# Mutational analysis of a nanobody designed against a DsrE family protein

The binder covers a largely hydrophobic surface on a DsrE family protein from a Chloroflexota bacterium, formed mainly by a helix and a strand near the C-terminus and the loop between them. The binder is a 112-residue nanobody, numbered sequentially rather than by an antibody scheme. Nothing here is measured: all structures and effects on binding are model predictions.

Target sequence: MKDSILFLINSQPASPNAARAFESALTLRADGHPITLFLLQDAVLTGLKGEGSQAGMLMGHIQCKGISVYALGEDLAMRGFTQTNLRDGICIADYAQMVDLFETHTRVIGAL

Starting nanobody: EVQLVESGGGLVQAGGSLRLSCVASGITLDDSVNAWYRQPPGNERDWVATIFLDLTFYADSVKGRFTVSRDNAKNTLYLQMNSLEPEDTATYYCWDRRDRIWGQGTLVTVSS

In silico complex, binder last:
Amino acid sequence: MKDSILFLINSQPASPNAARAFESALTLRADGHPITLFLLQDAVLTGLKGEGSQAGMLMGHIQCKGISVYALGEDLAMRGFTQTNLRDGICIADYAQMVDLFETHTRVIGAL
Amino acid sequence: EVQLVESGGGLVQAGGSLRLSCVASGITLDDSVNAWYRQPPGNERDWVATIFLDLTFYADSVKGRFTVSRDNAKNTLYLQMNSLEPEDTATYYCWDRRDRIWGQGTLVTVSS
Repeated sequence: MKDSILFLINSQPASPNAARAFESALTLRADGHPITLFLLQDAVLTGLKGEGSQAGMLMGHIQCKGISVYALGEDLAMRGFTQTNLRDGICIADYAQMVDLFETHTRVIGAL
Repeated sequence: EVQLVESGGGLVQAGGSLRLSCVASGITLDDSVNAWYRQPPGNERDWVATIFLDLTFYADSVKGRFTVSRDNAKNTLYLQMNSLEPEDTATYYCWDRRDRIWGQGTLVTVSS
């Protein structure tokens, strides 16, 4: 069984690190790993509808490849956003859900 | 043999402070996800705080009062607890995700 991998992403959308992390996630997904992305801090902005950064444009590919994407609700709310601002299919999560993801994934990569 | 050993618990008056330590042996805490949990008398174990690299996360009930930190040179996880309240009374456990192990716990009693 291939490792399930949780990526914690905290880089703002314009950061080259964000785009590289998303490309790594796509590569590992193509290798057969179950992948989850958890967006926190400024990285929650990458999940917004119409985000024009390279990382934001990769989000559509991420979702098409069956990668689960979560955004931390506290960080969205602090920046003035709600579920209606997020791309369809991105889930708002809280800290308790993040802690559960640490338990259920065999690898954790971050913070990117 | 792999161990986590908590210390620093004791009796303290409401409003007081304590610092808990968790010394790891046989494993390295560096780059791992580490957490503090607590079990109030007669209740389930509750999540308190998590540290992963430079990121720290807190349960709402302790946010602003507790600080988790890690000294990689000493292979030790800390929990600084300020403004203690009677409801903070619990046995406190440290947890390491890499090896999925728990410490034996240290009792904190907060009197009114």

Initially, the binder's framework residue Trp47 rests on target Tyr95 and Val99, while its CDR1 and CDR2 loops cover neighbouring nonpolar residues. CDR3 hydrogen-bonds to the target backbone where the helix ends. Each mutant is compared with the parent sequence, meaning the best design up to that point.

## Mutant 1

The combination of p.Val33Trp in CDR1 and p.Arg97Trp in CDR3 is predicted to be strongly deleterious. In the parent, both binder residues touch target Phe102, and Arg97 also hydrogen-bonds to the backbone of target Phe102, His105 and Thr106. The mutant has no reliable modelled placement. Large indole rings may crowd this region or disrupt the backbone bonds, and neither is kept.

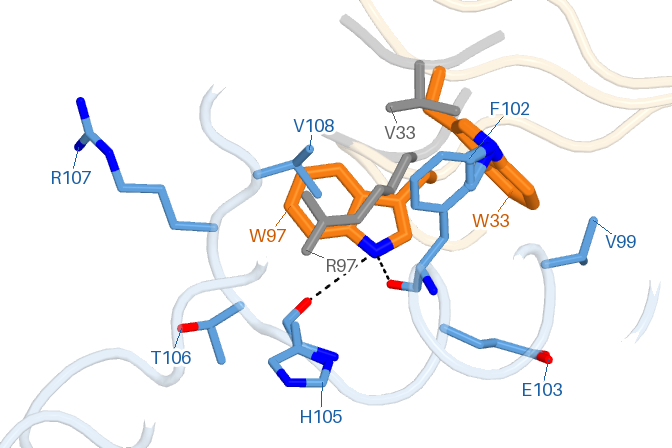
Binder p.Arg97Trp and p.Val33Trp are shown near target Phe102, His105 and Val108, with old side chains gray, new ones orange and target residues blue. Here and below, any dashes link polar atoms that lie close in one sampled model; a bond that most other predictions lack is treated as absent in the text.

## Mutant 2

Together, p.Arg97Asn and p.Asp99Asn in CDR3 are predicted to be roughly neutral, so the parent sequence stands. The shorter binder Asn97 keeps only the backbone hydrogen bond to target Phe102, and binder position 99 has no stable contact in either form. Binder Leu55 and Trp95 lose packing, but binder Asp60 also moves away from the like charge of target Glu74, which may offset the losses.

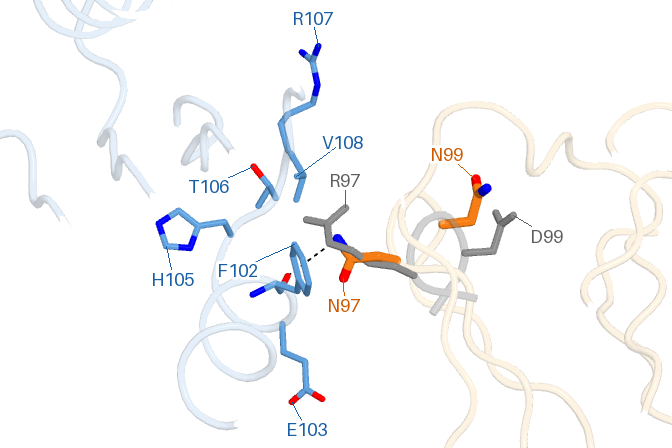
Binder p.Arg97Asn and p.Asp99Asn are shown with target Phe102, His105 and Thr106.

## Mutant 3

The CDR2 mutation p.Phe57Leu is predicted to be deleterious and is not retained. Binder Phe57 lies against target Leu40, Tyr95 and Met98, whereas the leucine mutant cannot be placed with confidence. Hydrophobicity alone seems insufficient here, perhaps because the patch needs the broad face of a ring.

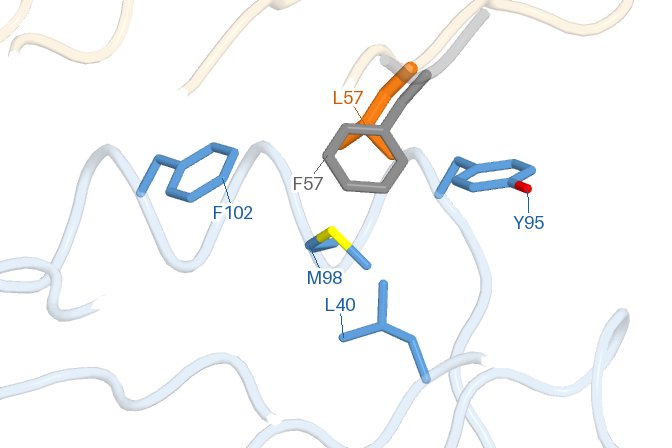
Binder p.Phe57Leu is shown with target Leu40, Tyr95 and Met98.

## Mutant 4

Combining p.Leu55Ile, p.Phe57Asp and p.Arg100Gln is predicted to be strongly deleterious. In the parent, binder Leu55 touches target Ala111, and binder Arg100 hydrogen-bonds to the backbone of target Glu103 and His105. No dependable complex emerges for the mutant. Replacing binder Phe57 with a carboxylate on a nonpolar patch is a plausible cause, although its effect is not isolated.

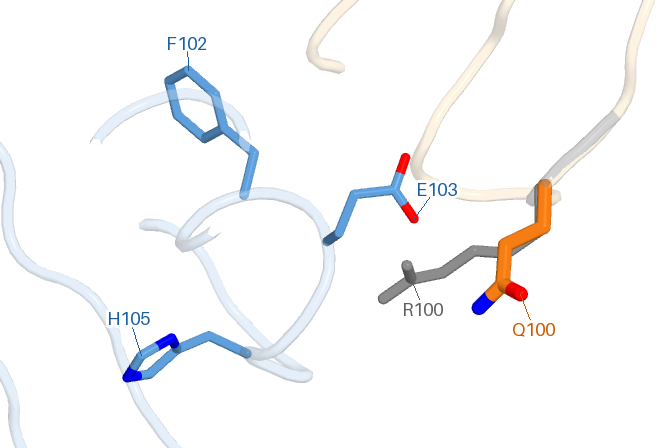
Binder p.Arg100Gln, overlaid on the earlier design's pose, is shown with target Phe102, Glu103 and His105.

## Mutant 5

In CDR2, p.Phe52Trp is predicted to be deleterious. Binder Phe52 sits against target Leu8, Val108 and Gly110, where the glycine's lack of a side chain allows close approach. With tryptophan the binding mode becomes uncertain, suggesting that the larger ring fits this space poorly.

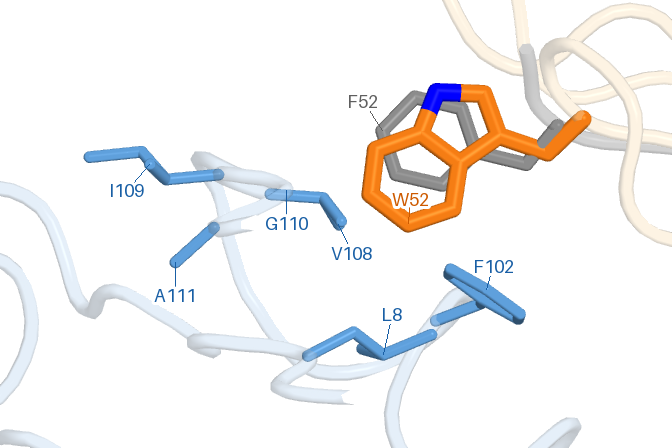
Binder p.Phe52Trp is shown with target Leu8, Val108 and Gly110.

## Mutant 6

For p.Val33Thr, p.Leu53Ile and p.Leu55Phe together, the predicted effect is strongly deleterious. In the parent, binder Val33 meets target Phe102, binder Leu53 only grazes target Gly110 and Ala111, and binder Leu55 rests on that alanine. The mutant's position is unresolved. A hydroxyl at binder position 33 or added bulk at 55 could be responsible.

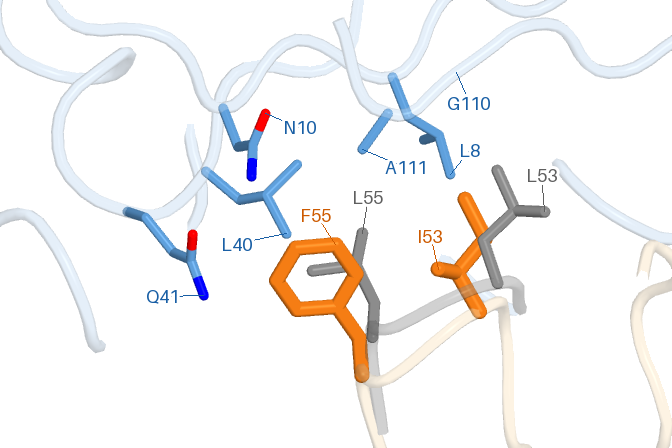
Binder p.Leu55Phe and p.Leu53Ile are shown with target Leu40, Gly110 and Ala111.

## Mutant 7

Pairing p.Val33Ile with p.Arg97Leu is predicted to be deleterious, and the starting design remains the parent sequence. The mutant yields no trustworthy interface. Leucine's side chain cannot make the hydrogen bonds that binder Arg97 offers the target backbone, while isoleucine adds bulk beside target Phe102. Either change may contribute.

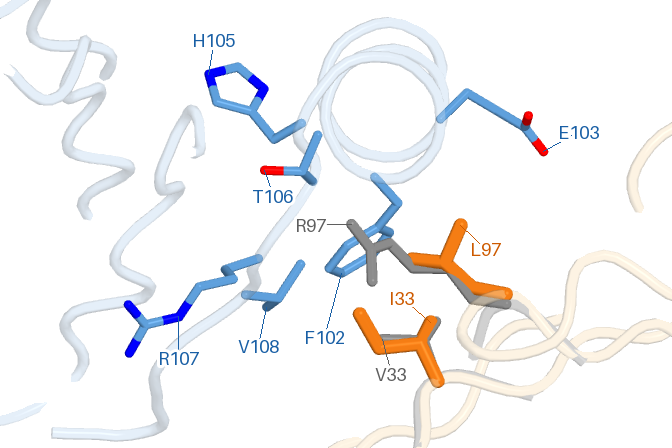
Binder p.Arg97Leu and p.Val33Ile, overlaid on the earlier design's pose, are shown with target Phe102, His105 and Val108.

## Mutant 8

On its own, p.Arg97Lys is predicted to be beneficial, and this mutant becomes the parent sequence. Binder Lys97 gives up target Thr106 but still bonds to the backbone of target Phe102 and His105 and lies against Phe102 and Val108.

Elsewhere, binder Leu53 gains packing against target Gly110 and Leu112, and binder Leu55 shifts from target Ala111 to Leu112. Binder Asp60 is no longer close to target Glu74. The smaller charged group may let the nanobody settle more favorably while preserving its hold on the helix end.

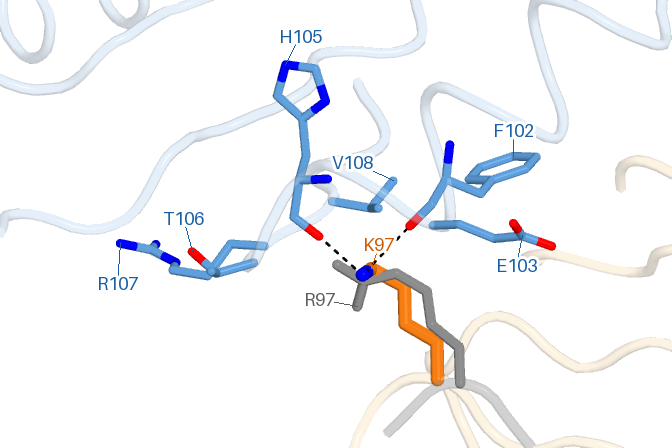
Binder p.Arg97Lys is shown with target Phe102, His105, Thr106 and Val108.

## Mutant 9

The set p.Thr50Met, p.Leu53Ile and p.Lys97Gln is predicted to be beneficial, and all three mutations enter the parent sequence. In CDR2, binder Met50 reaches target Val99 as well as Phe102, while binder Ile53 keeps target Leu112 but loses Gly110. Binder Gln97 sheds lysine's packing yet retains the backbone bonds to target Phe102 and His105. A neutral donor therefore appears sufficient there, though the gain cannot be assigned to any one mutation.

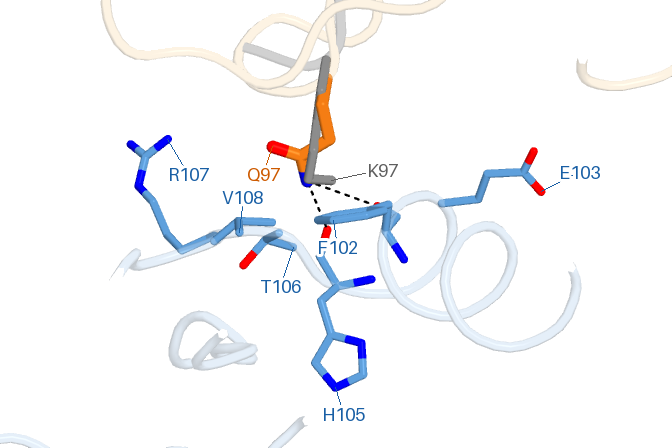
Binder p.Lys97Gln is shown with target Phe102, His105 and Val108.

## Mutant 10

Introducing p.Phe52Ala, p.Leu55Asn and p.Arg100Leu is predicted to be strongly deleterious. The binder loses the ring that covers target Leu8 and Val108 to Gly110, the leucine that meets target Leu112, and the arginine that bonds to target Glu103 and His105. No convincing bound arrangement remains, and any of these losses could matter.

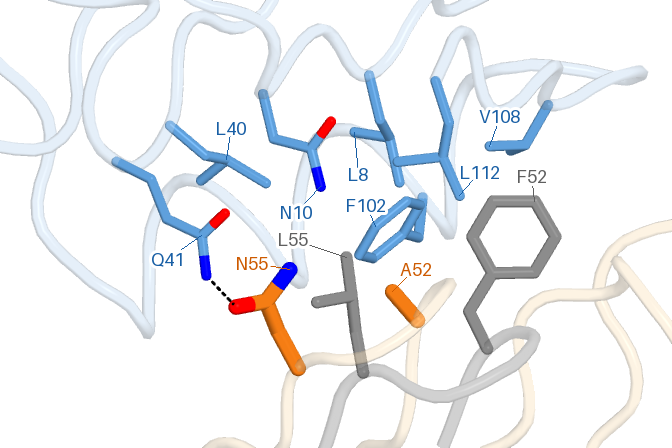
Binder p.Phe52Ala and p.Leu55Asn are shown with target Leu8, Val108 and Leu112.

## Mutant 11

The single mutation p.Phe52Asp is predicted to be strongly deleterious. The parent's ring contacts target Leu8, Val108, Ile109 and Gly110, but the mutant cannot be positioned reliably. Aspartate probably both underfills this nonpolar site and carries a charge that is costly to bury.

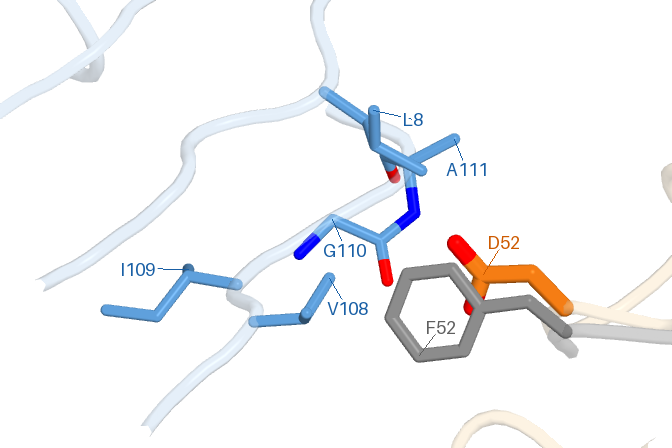
Binder p.Phe52Asp is shown with target Leu8, Val108, Ile109 and Gly110.

## Mutant 12

With p.Val33Phe and p.Leu55Thr, the prediction is strongly deleterious. Binder Phe33 adds target Leu8 to valine's contacts with Phe102 and Val108, and binder Thr55 still touches target Leu112. Binder Gln97 also gains target Val108. However, binder Phe52 loses target Leu8 and Val108, and binder Met50 loses target Val99. The new ring appears to compete with binder Phe52 for the same surface, although a cost from threonine cannot be excluded.

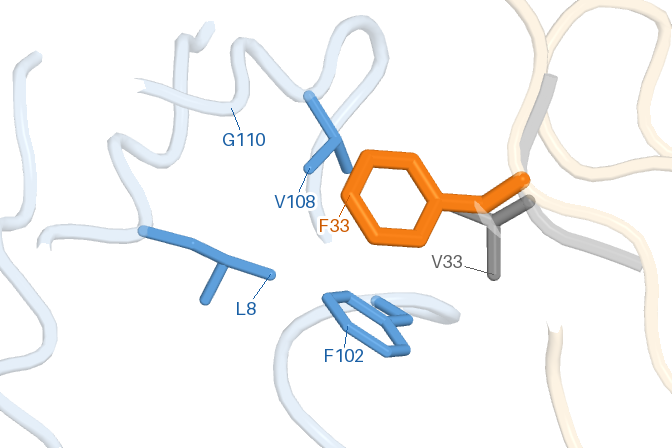
Binder p.Val33Phe is shown with target Leu8, Phe102 and Val108.

## Mutant 13

In CDR3, p.Arg100Phe is predicted to be approximately neutral and is not carried forward. The binder exchanges backbone hydrogen bonds with target Glu103 and His105 for packing against target Glu103 and Thr106. The two kinds of contact may be of similar value at this position.

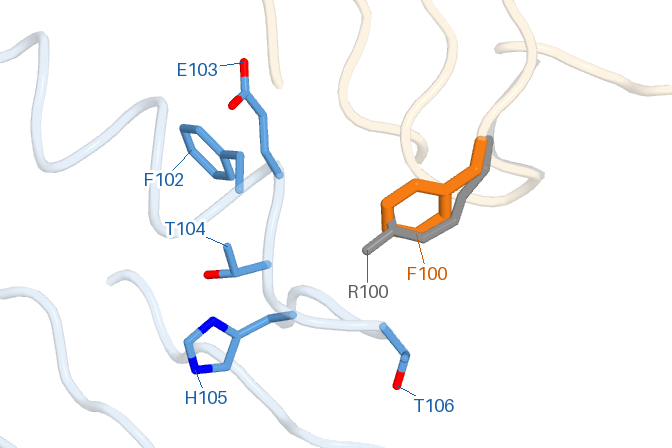
Binder p.Arg100Phe is shown with target Glu103, His105 and Thr106.

## Mutant 14

Jointly, p.Gln97Phe and p.Arg100Ser are predicted to be strongly deleterious. Both replace binder side chains that bond to the backbone around target Phe102, Glu103 and His105, and the resulting complex is poorly defined. Since mutant 13 tolerates losing the arginine's bonds, the ring at binder position 97, or the combined loss, is a likely explanation.

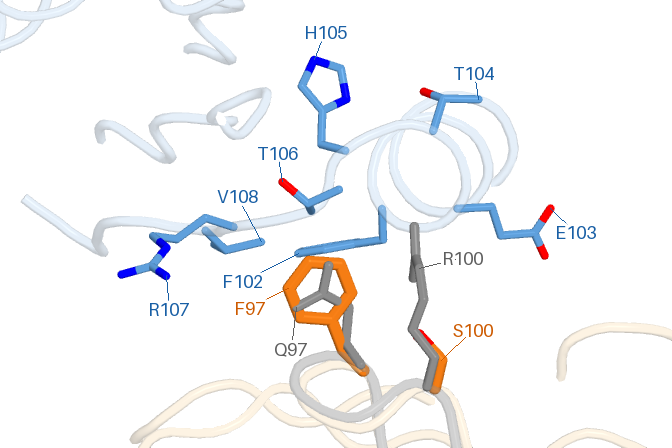
Binder p.Gln97Phe and p.Arg100Ser are shown with target Phe102, Glu103 and His105.

## Mutant 15

The pair p.Met50Thr and p.Asp99Asn is predicted to be beneficial and defines the new parent sequence. Binder position 50 returns to threonine, keeping target Phe102 and releasing Val99. Binder position 99 loses a negative charge but still has no persistent contact with the target. These contacts do not explain the improvement.

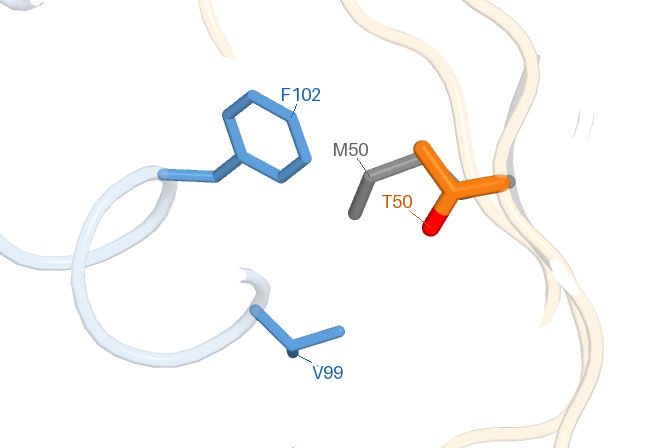
Binder p.Met50Thr is shown with target Val99 and Phe102.

## Mutant 16

The mutation p.Phe52Tyr is predicted to be deleterious. Binder Tyr52 keeps target Leu8, Val108 and Gly110, trades Ile109 for Leu112, and adds a hydrogen bond to the Gly110 backbone. That bond may not repay the cost of removing water from the hydroxyl or shifting the ring.

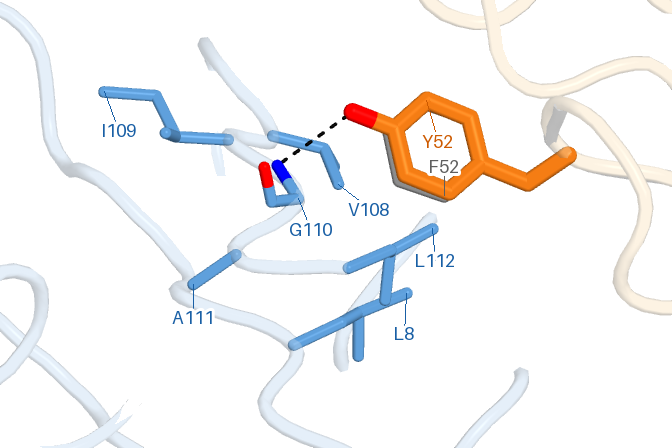
Binder p.Phe52Tyr is shown with target Leu8, Val108, Gly110 and Leu112.

## Mutant 17

Applied together, p.Phe52Asn and p.Phe57Pro are predicted to be strongly deleterious. They remove the binder rings that cover target Leu8 and Val108 on one side and Tyr95 and Met98 on the other, and no credible binding mode is found. Lost hydrophobic packing is the likely cause, and proline may also distort the binder backbone.

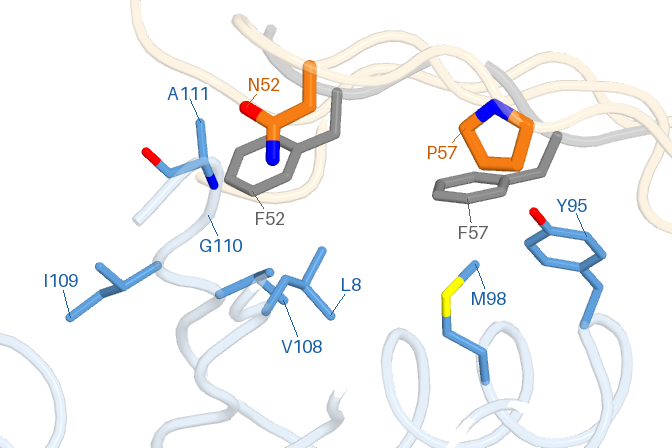
Binder p.Phe52Asn and p.Phe57Pro are shown with target Leu8, Tyr95, Met98 and Val108.

## Mutant 18

By itself, p.Gln97His is predicted to be strongly deleterious, leaving the parent sequence unchanged. Binder His97 preserves the backbone bonds to target Phe102 and His105 and adds packing against Phe102 and Thr106. Nearby, however, binder Trp95 loses target Phe102 and Glu103. The rigid ring may satisfy its own contacts at its neighbour's expense.

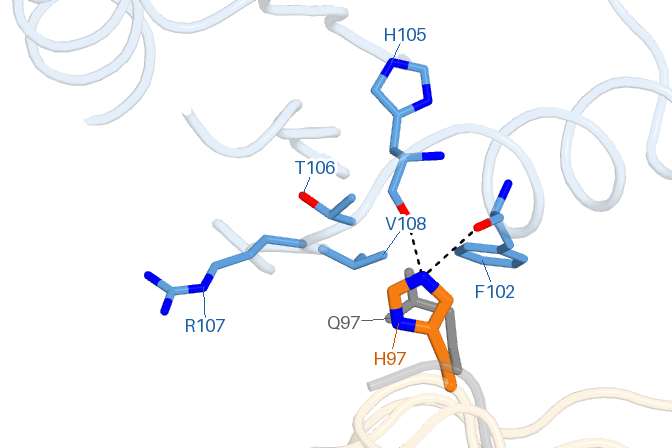
Binder p.Gln97His is shown with target Phe102, His105 and Thr106.

## The resulting design

Mutant 15 is the best design overall, with a confidently modelled interface and a large predicted improvement over the start. Its net mutations are p.Leu53Ile, p.Arg97Gln and p.Asp99Asn.

Final nanobody: EVQLVESGGGLVQAGGSLRLSCVASGITLDDSVNAWYRQPPGNERDWVATIFIDLTFYADSVKGRFTVSRDNAKNTLYLQMNSLEPEDTATYYCWDQRNRIWGQGTLVTVSS

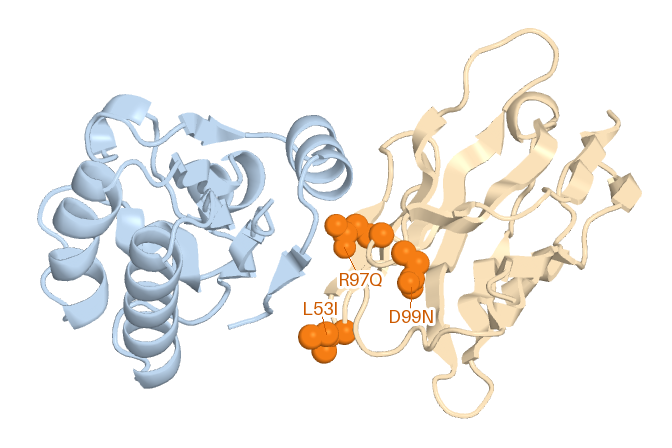
The whole final complex is shown with the target pale blue, the binder pale orange and the side chains that differ from the start as orange spheres.

## What this target wants from a binder

The predictions favor phenylalanine at binder positions 52 and 57, the first over target Leu8 and Val108 to Gly110, the second over target Leu40, Tyr95 and Met98. Even conservative replacements fare worse. Binder Val33, Thr50 and Trp95 surround target Phe102, and binder Leu55 covers the target's C-terminal end. Every mutant altering binder position 33 or 55 is predicted to be deleterious, though neither position is changed alone. In the binder framework, Trp47 lies on target Tyr95 and Val99 and Tyr37 hydrogen-bonds to target Glu103, but neither is varied.

At binder position 97, the predictions favor a flexible hydrogen-bond donor, such as glutamine or lysine, that reaches the backbone of target Phe102 and His105. Binder position 100 accepts either arginine or phenylalanine. The predictions argue against charged or small side chains in place of the CDR2 phenylalanines, and against rings at binder positions 33 and 97, where new contacts can come with the loss of existing packing.